Side-chain preferences of a minibinder against a Capnocytophaga DinB-like domain-containing protein

Target sequence: MTKTKHFEFLLSIRKNLLTYLDSLTPEQLGYIPTGFSNNIFWNIAHCIAVQQFLCYQLSGNKLLISNDFLEKYNRGTFPQKITPSKEEIKQVKELLLSTANQLQEDYQGRLFNEFPTVKVGLFSIDTIEDAMYVNNMHESRHLGTIVALNYFSSKI

Starting binder sequence: SGLSLPEKMPLAIQEIIALNQQARQVIAEAKRRGAPKDDPEYQRQVAALEKRLIEVVKQLEALDPAGQ

Folding the sequences together gives this model.
Amino acid sequence: MTKTKHFEFLLSIRKNLLTYLDSLTPEQLGYIPTGFSNNIFWNIAHCIAVQQFLCYQLSGNKLLISNDFLEKYNRGTFPQKITPSKEEIKQVKELLLSTANQLQEDYQGRLFNEFPTVKVGLFSIDTIEDAMYVNNMHESRHLGTIVALNYFSSKI
Amino acid sequence: SGLSLPEKMPLAIQEIIALNQQARQVIAEAKRRGAPKDDPEYQRQVAALEKRLIEVVKQLEALDPAGQ
């Protein structure tokens, strides 16, 4: 996959995630259906947090999100509050596009020249390209969960 | 079979999409035949699809590339 295709796919995923924030109420976004352990809003914020973890934190670069945001939505977290505020929804809408676009700019600007080898999940990450590949798969996985959550959330 | 994560994950996502579409079809058919929402056949069909949807989501979560 070319580097241009990589960012095209990431932006397509991010725009898809944005449509849920635009079309659902705060209550629907925060709804945890029976049989689930999280909600649509957490899954979206989680995609942002994990992209920042994989690409920026692991490479020793400054995050585009606050440390509080990372701690709240990173790997191993779950929703602390059922209904997100309108301010939190606005923040995540802005971050969805800005963090995707900034990753492309920073990649083209060669911010990630030094990347340590790190094991994350089932993968060994040796380069920024590895981190970007794992991130696209990870965001696609969470989008799949959101599709299922939306079936239930759209009913309330 | 010994399918890899890149092979299993798209299959699980495709099944979630198909189950969602099937559930919407069940709802649309019940509406066309005038079935009330408490109709036992409608409820059984919807419950079966919703149960499978939850099961496939759990399978998808176990395949998380970043260990989430």

The site on the target, a DinB-like domain-containing protein from Capnocytophaga, lay mainly along a helix running from Tyr133 to Lys155, with neighbouring loops and strands. The 68-residue binder set two helices against it. At one end, these met the target's aromatic Phe36, Tyr151 and Phe152, and in the middle they covered its small Gly144 and Ala148. At the other end, the binder's C-terminal loop lay near target Arg75, His138 and Arg141.

All structures were computed, and every binding outcome came from scoring their interfaces rather than from measurement. Each variant was made from the running best and compared with it.

The first variant changed binder Pro10 to Met, at a first-helix position with no consistent target contact. It ranked better and became the running best. Met10 made no consistent contact either, so the interface did not explain the gain, although replacing proline may have favoured a more regular helix.

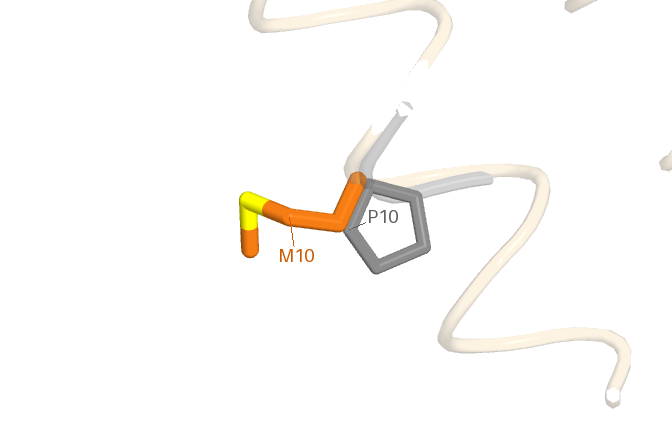
Binder Pro10 to Met, with the old side chain gray and the new one orange; target residues, blue in close-ups, are too distant to appear here. The close-ups each come from a single predicted structure, whose polar contacts are dashed; the text counts only contacts that most of the models share.

Binder Ala23 to Tyr was combined with Leu60 to Glu. Ala23, in the first helix, had touched target Tyr151, while Leu60, in the second, had rested against target Arg141 and Gly144. Predicted binding was far weaker, and the pair was dropped. Tyr23 still met Tyr151, and Glu60 stayed against Arg141 and hydrogen-bonded to target Thr145, but left Gly144. Partly burying a carboxylate may have been costly, though this variant alone could not apportion the loss.

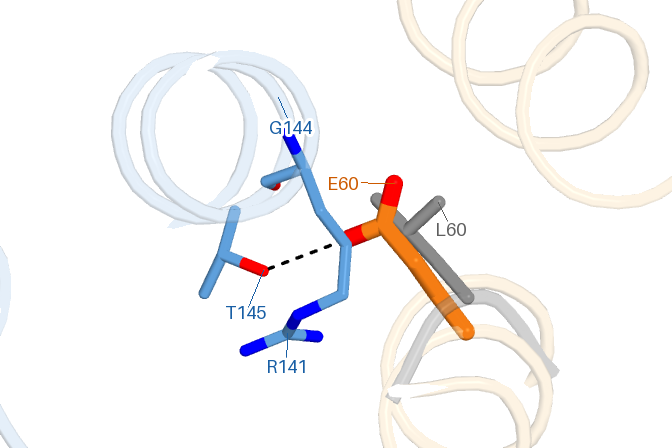
Binder Leu60 to Glu, with target Arg141, Gly144 and Thr145.

In the binder's loop, Asp64 to Gln was paired with Gly67 to Tyr. Asp64 had formed a salt bridge with target Arg141, and Gly67 had only grazed target Arg75 and Gly121. The variant ranked worse and was set aside. Tyr67 lay against a patch including target Leu54, Val120 and Phe123, and made backbone hydrogen bonds to His46, His138 and Arg141. However, the salt bridge was gone, and binder Pro65 lost its packing against target Met137, His138 and Arg141. The new contacts apparently did not repay those they displaced.

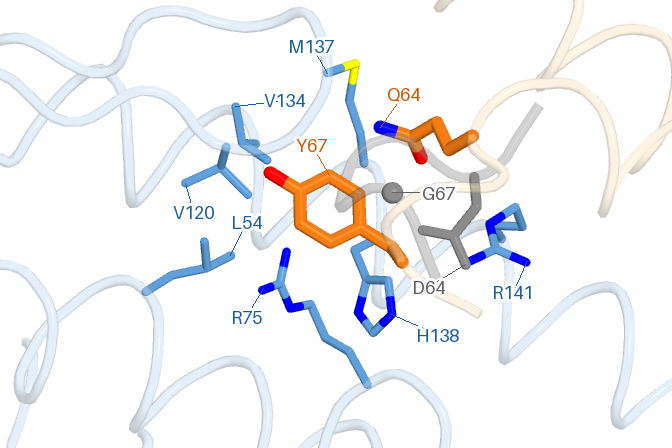
Binder Asp64 to Gln and Gly67 to Tyr, with target residues including Leu54, Val120, His138 and Arg141.

Binder Ile16, which lay against target Val147 and Ala148 from the first helix, was mutated to Arg. The result was far inferior by the score and was discarded. The binder could no longer be placed reliably on the target. A long, charged side chain probably fitted poorly on this close, nonpolar surface.

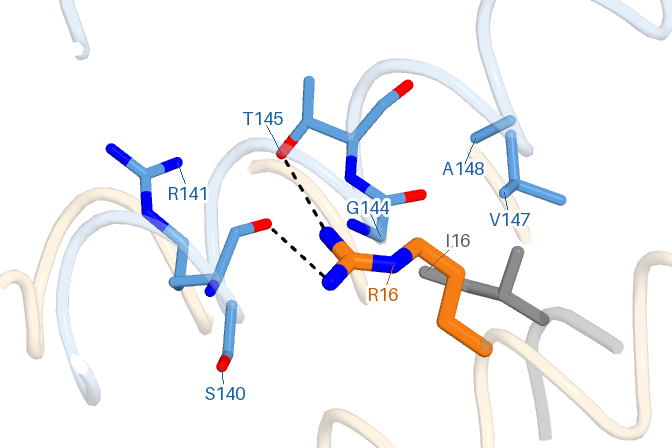
Binder Ile16 to Arg, with target residues including Gly144, Val147 and Ala148.

Another variant joined binder Asn20 to Phe with Lys58 to Ser. Asn20, in the first helix, had hydrogen-bonded to the backbone of target Val147, whereas Lys58, in the second, had scarcely reached target Gly35. It ranked far worse, and neither mutation was kept. The modelled arrangement was too uncertain to assign contacts. Crowding by the phenyl ring was one possible cause, but an effect of Ser58 could not be excluded.

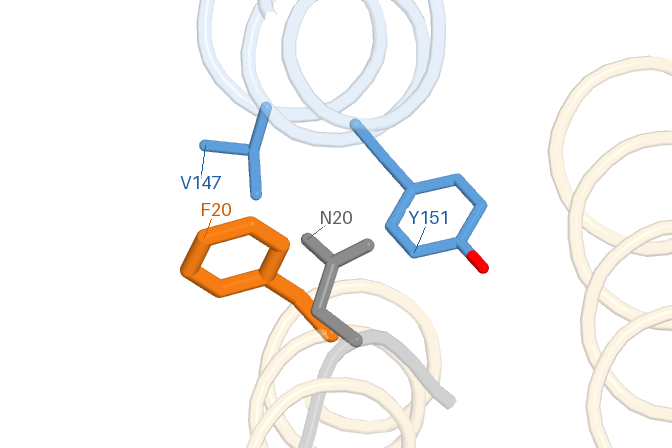
Binder Asn20 to Phe, beside target Val147 and Tyr151.

Binder Leu60 to Glu was then made alone, again replacing the leucine that covered target Arg141 and Gly144. Predicted binding was weaker, so leucine stayed. Glu60 touched Arg141 without forming a salt bridge and no longer covered Gly144, suggesting that nonpolar packing served better here than charge. The loss was smaller than when Ala23 to Tyr accompanied it, implying that the tyrosine had added a penalty in that pair.

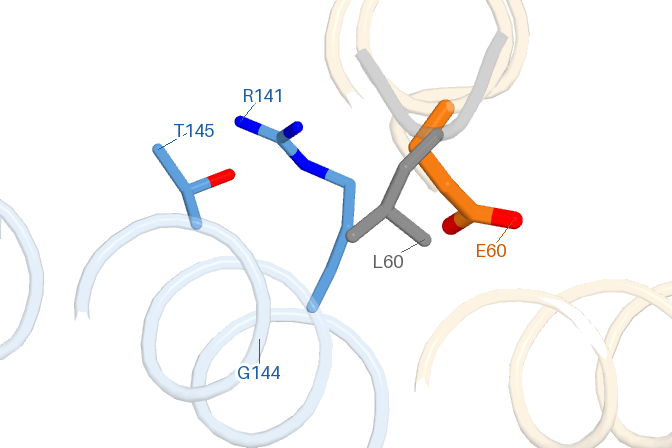
Binder Leu60 to Glu, near target Arg141, Gly144 and Thr145.

Binder Glu50 to Ser shortened a second-helix residue that had hydrogen-bonded to target Tyr151, packed against Tyr151 and Phe152, and formed a salt bridge with Lys155. This variant ranked far worse and was rejected. Ser50 retained only the Phe152 contact. Glutamate probably suited the position because its length let it lie along the rings while presenting a charge to the lysine.

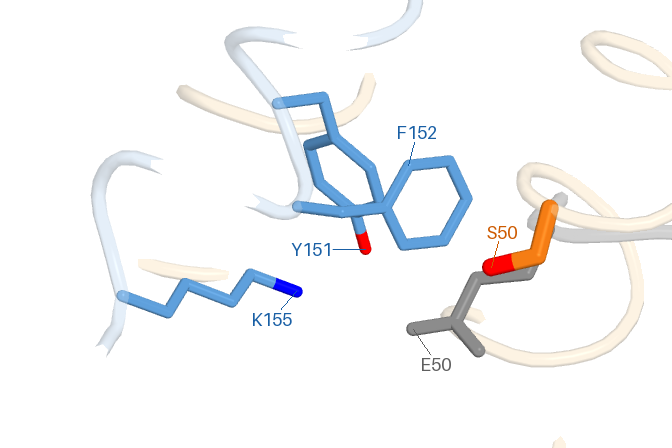
Binder Glu50 to Ser, with target Tyr151, Phe152 and Lys155.

Near the start of the first helix, binder Pro6, which touched target Met137, was changed to Ile. The ranking was essentially unchanged, and proline was retained. Ile6 reached target Tyr133 as well as Met137, but extra packing at this edge seemed to add little.

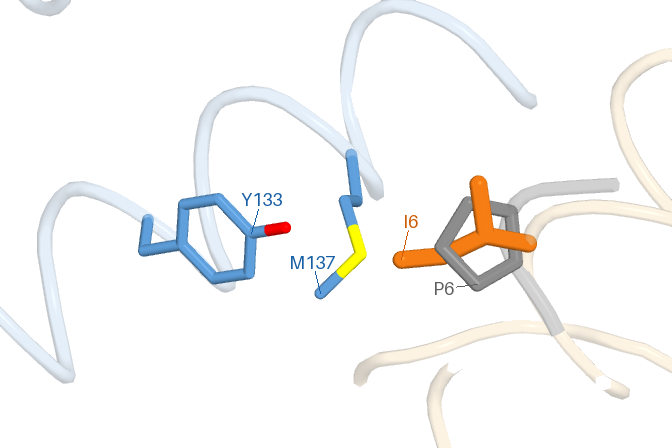
Binder Pro6 to Ile, beside target Tyr133 and Met137.

Binder Glu15 to Gln and Ala66 to Val were introduced together. Glu15, in the first helix, had no persistent target contact, while Ala66, in the loop, touched target His138 and made a backbone hydrogen bond to Arg75. Predicted binding was stronger, and both mutations entered the running best. Gln15 remained off the interface. Val66 kept the alanine's interactions and added packing against target Leu54, Arg75 and Val120. Nearby, binder Asp64 gained a hydrogen bond to target His142, and binder Pro65 a backbone hydrogen bond with target Leu122. Valine plausibly filled a largely nonpolar hollow and settled the loop, although its contribution was not separated from that of Gln15.

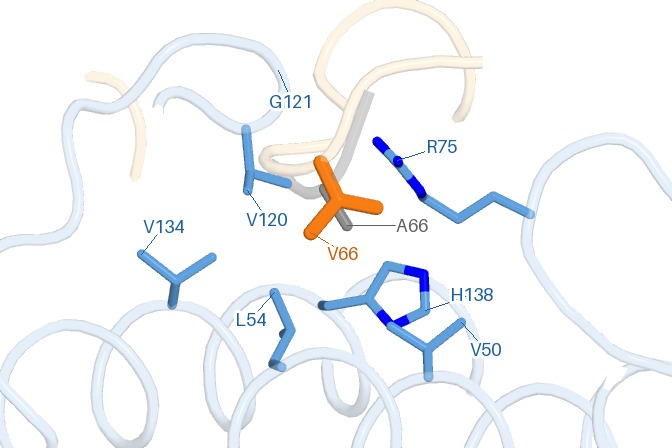
Binder Ala66 to Val, among target residues including Leu54, Arg75, Val120 and His138.

Binder Val66, now seated among target Leu54, Arg75, Val120 and His138, was next mutated to Lys. By the score this was far inferior, and valine remained. Lys66 merely brushed Arg75, and the loop's hydrogen bonds to target His142 and Leu122 disappeared. A positive charge was probably ill suited to a nonpolar hollow bordered by arginine.

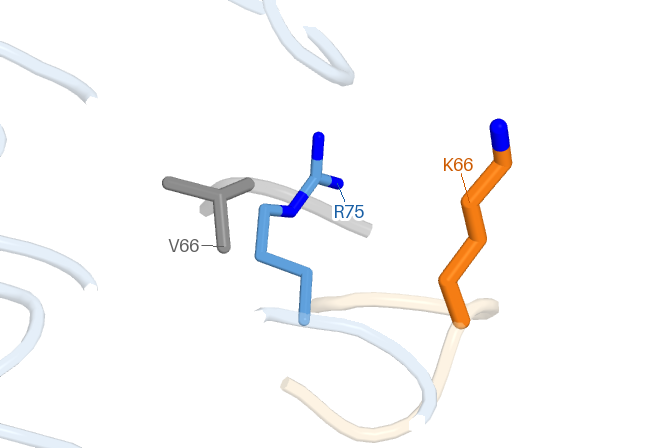
Binder Val66 to Lys near target Arg75, with the old binder superimposed on the new pose.

Binder Ile16 to Trp put a large aromatic group where isoleucine had met target Val147 and Ala148. It ranked far worse and was not carried forward. Trp16 made only glancing contact with target Ser140 and Arg141, and binder Pro6, Met9 and Asn20 all lost interactions, as though the helix had been displaced. Together with the arginine result, this suggested a limit on size that hydrophobicity could not overcome.

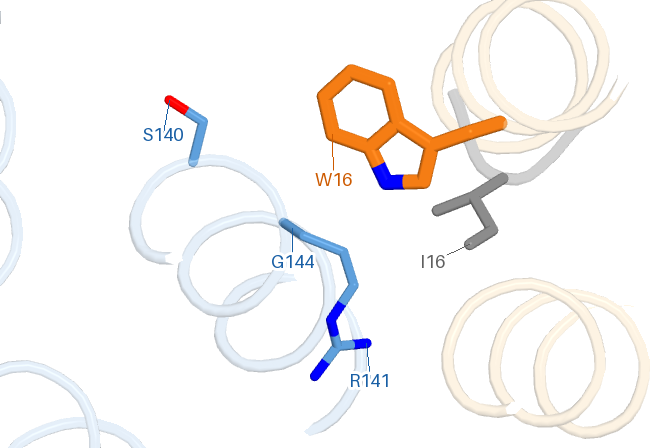
Binder Ile16 to Trp near target Ser140, Arg141 and Gly144, with the old binder overlaid on the new pose.

In the second helix, binder Val46, which only skimmed target Tyr151, was changed to Tyr. Predicted binding weakened, leaving the running best as it was. Tyr46 was equally marginal to Tyr151, so the contacts offered no explanation.

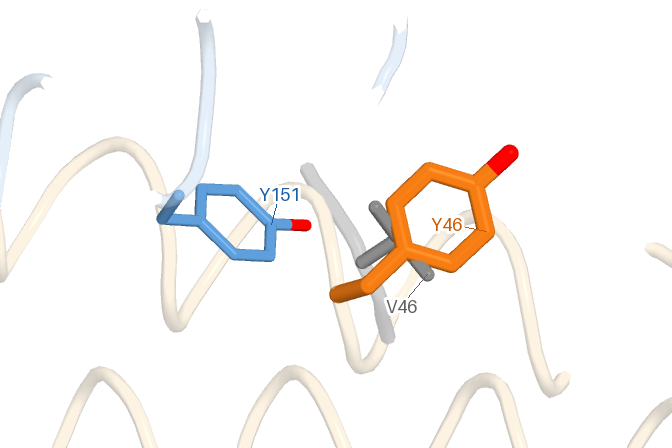
Binder Val46 to Tyr, with target Tyr151.

Binder Asn20 to Val replaced a side chain that touched target Tyr151 besides hydrogen-bonding to the backbone of Val147. The variant was superior by the score and became the running best. Val20 gave up the hydrogen bond but stayed against Tyr151, which binder Arg24 now also contacted. A compact nonpolar group may have suited the aromatic surface better than an amide, which must shed water to be buried.

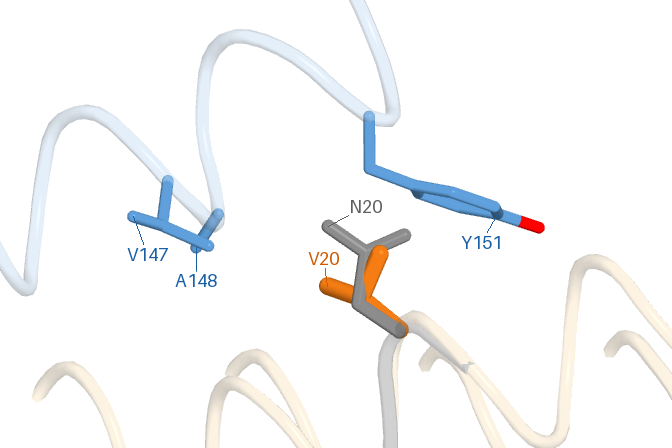
Binder Asn20 to Val, with target Val147, Ala148 and Tyr151.

Binder Val20 to Met was combined with Val66 to Ala. Val20 had rested on target Tyr151, and Val66 on target Leu54, Arg75, Val120 and His138. Predicted binding was much weaker, so both valines were kept. Met20 touched target Val147 and Tyr151, but binder Ile16 lost Val147 and binder Leu53 lost target Ala148. Ala66 held only His138 and the backbone hydrogen bond to Arg75. Crowding at position 20, an underfilled hollow at position 66, or both could have been responsible.

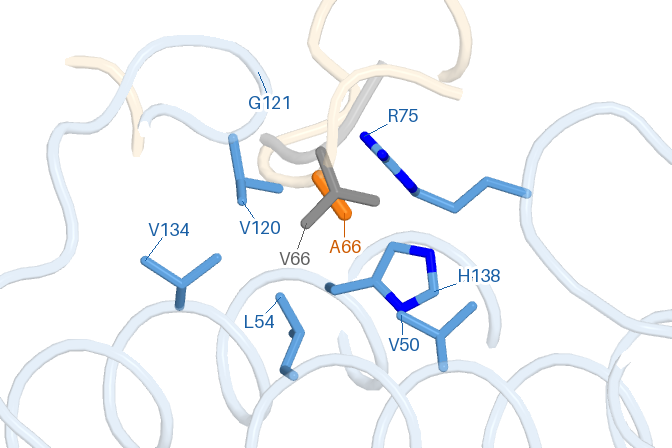
Binder Val66 to Ala, among target residues including Leu54, Arg75, Val120 and His138.

Binder Arg24, lying against target Tyr151 from the first helix, was mutated to Phe. The variant ranked about level with the running best and was not adopted. Phe24 preserved the contact, its ring apparently offering no advantage over arginine.

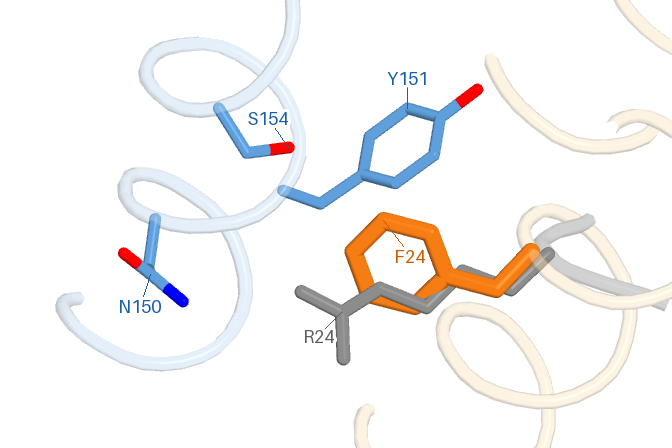
Binder Arg24 to Phe, with target Asn150, Tyr151 and Ser154.

Binder Gln68 to Leu altered the terminal residue, which had made only faint contact with target His46, Arg75, Gly76, His138 and Arg141. Predicted binding hardly moved, and glutamine stayed. Leu68 just grazed Arg75 and Gly76, consistent with a loosely held chain end.

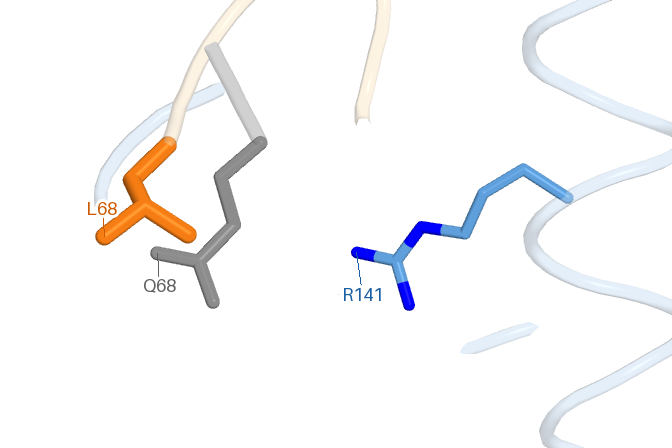
Binder Gln68 to Leu, near target Arg141.

Binder Arg24 to Val placed a short, branched side chain where arginine had met target Tyr151. It ranked about the same, and arginine was retained. Val24 also touched Tyr151, suggesting that quite different side chains could supply this contact.

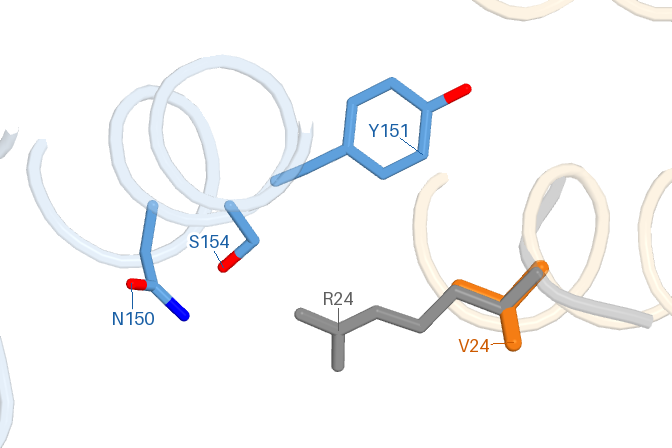
Binder Arg24 to Val, beside target Asn150, Tyr151 and Ser154.

The overall best design carried Pro10 to Met, Glu15 to Gln, Asn20 to Val and Ala66 to Val. It ranked far better than the start, and its interface was predicted with confidence.

Final binder sequence: SGLSLPEKMMLAIQQIIALVQQARQVIAEAKRRGAPKDDPEYQRQVAALEKRLIEVVKQLEALDPVGQ

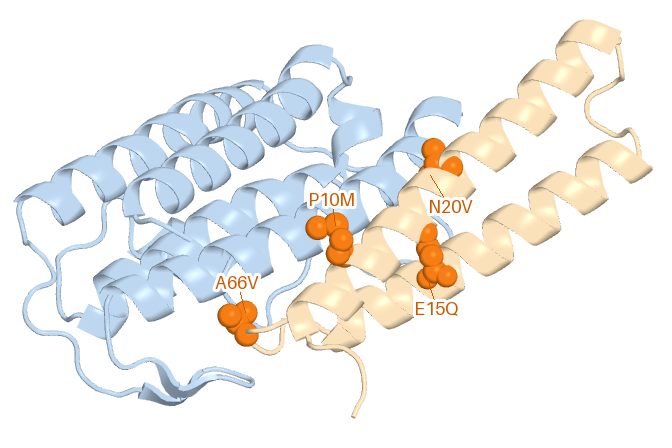
The whole final complex, with the target pale blue, the binder pale orange and side chains that differ from the start as orange spheres.

Overall, the predictions favoured aliphatic side chains along the middle of the target helix, with binder Ile16 over target Val147 and Ala148, and binder Leu60 over target Gly144. At the aromatic end, they favoured a compact, nonpolar binder Val20 against target Tyr151, and a long, acidic binder Glu50 reaching target Tyr151 and Lys155. In the preferred loop, binder Asp64 paired with target Arg141, and binder Val66 sat beside target Leu54 and Val120, although the evidence there came partly from paired mutations. Away from the interface, methionine was preferred to proline at binder position 10, while positions 6, 24 and 68 tolerated the replacements tried. The binder changes to avoid, by these predictions, were bulky residues at 16, glutamate at 60, lysine at 66, a short neutral residue at 50 and tyrosine at 46, and, less certainly, larger side chains at 20 and 23.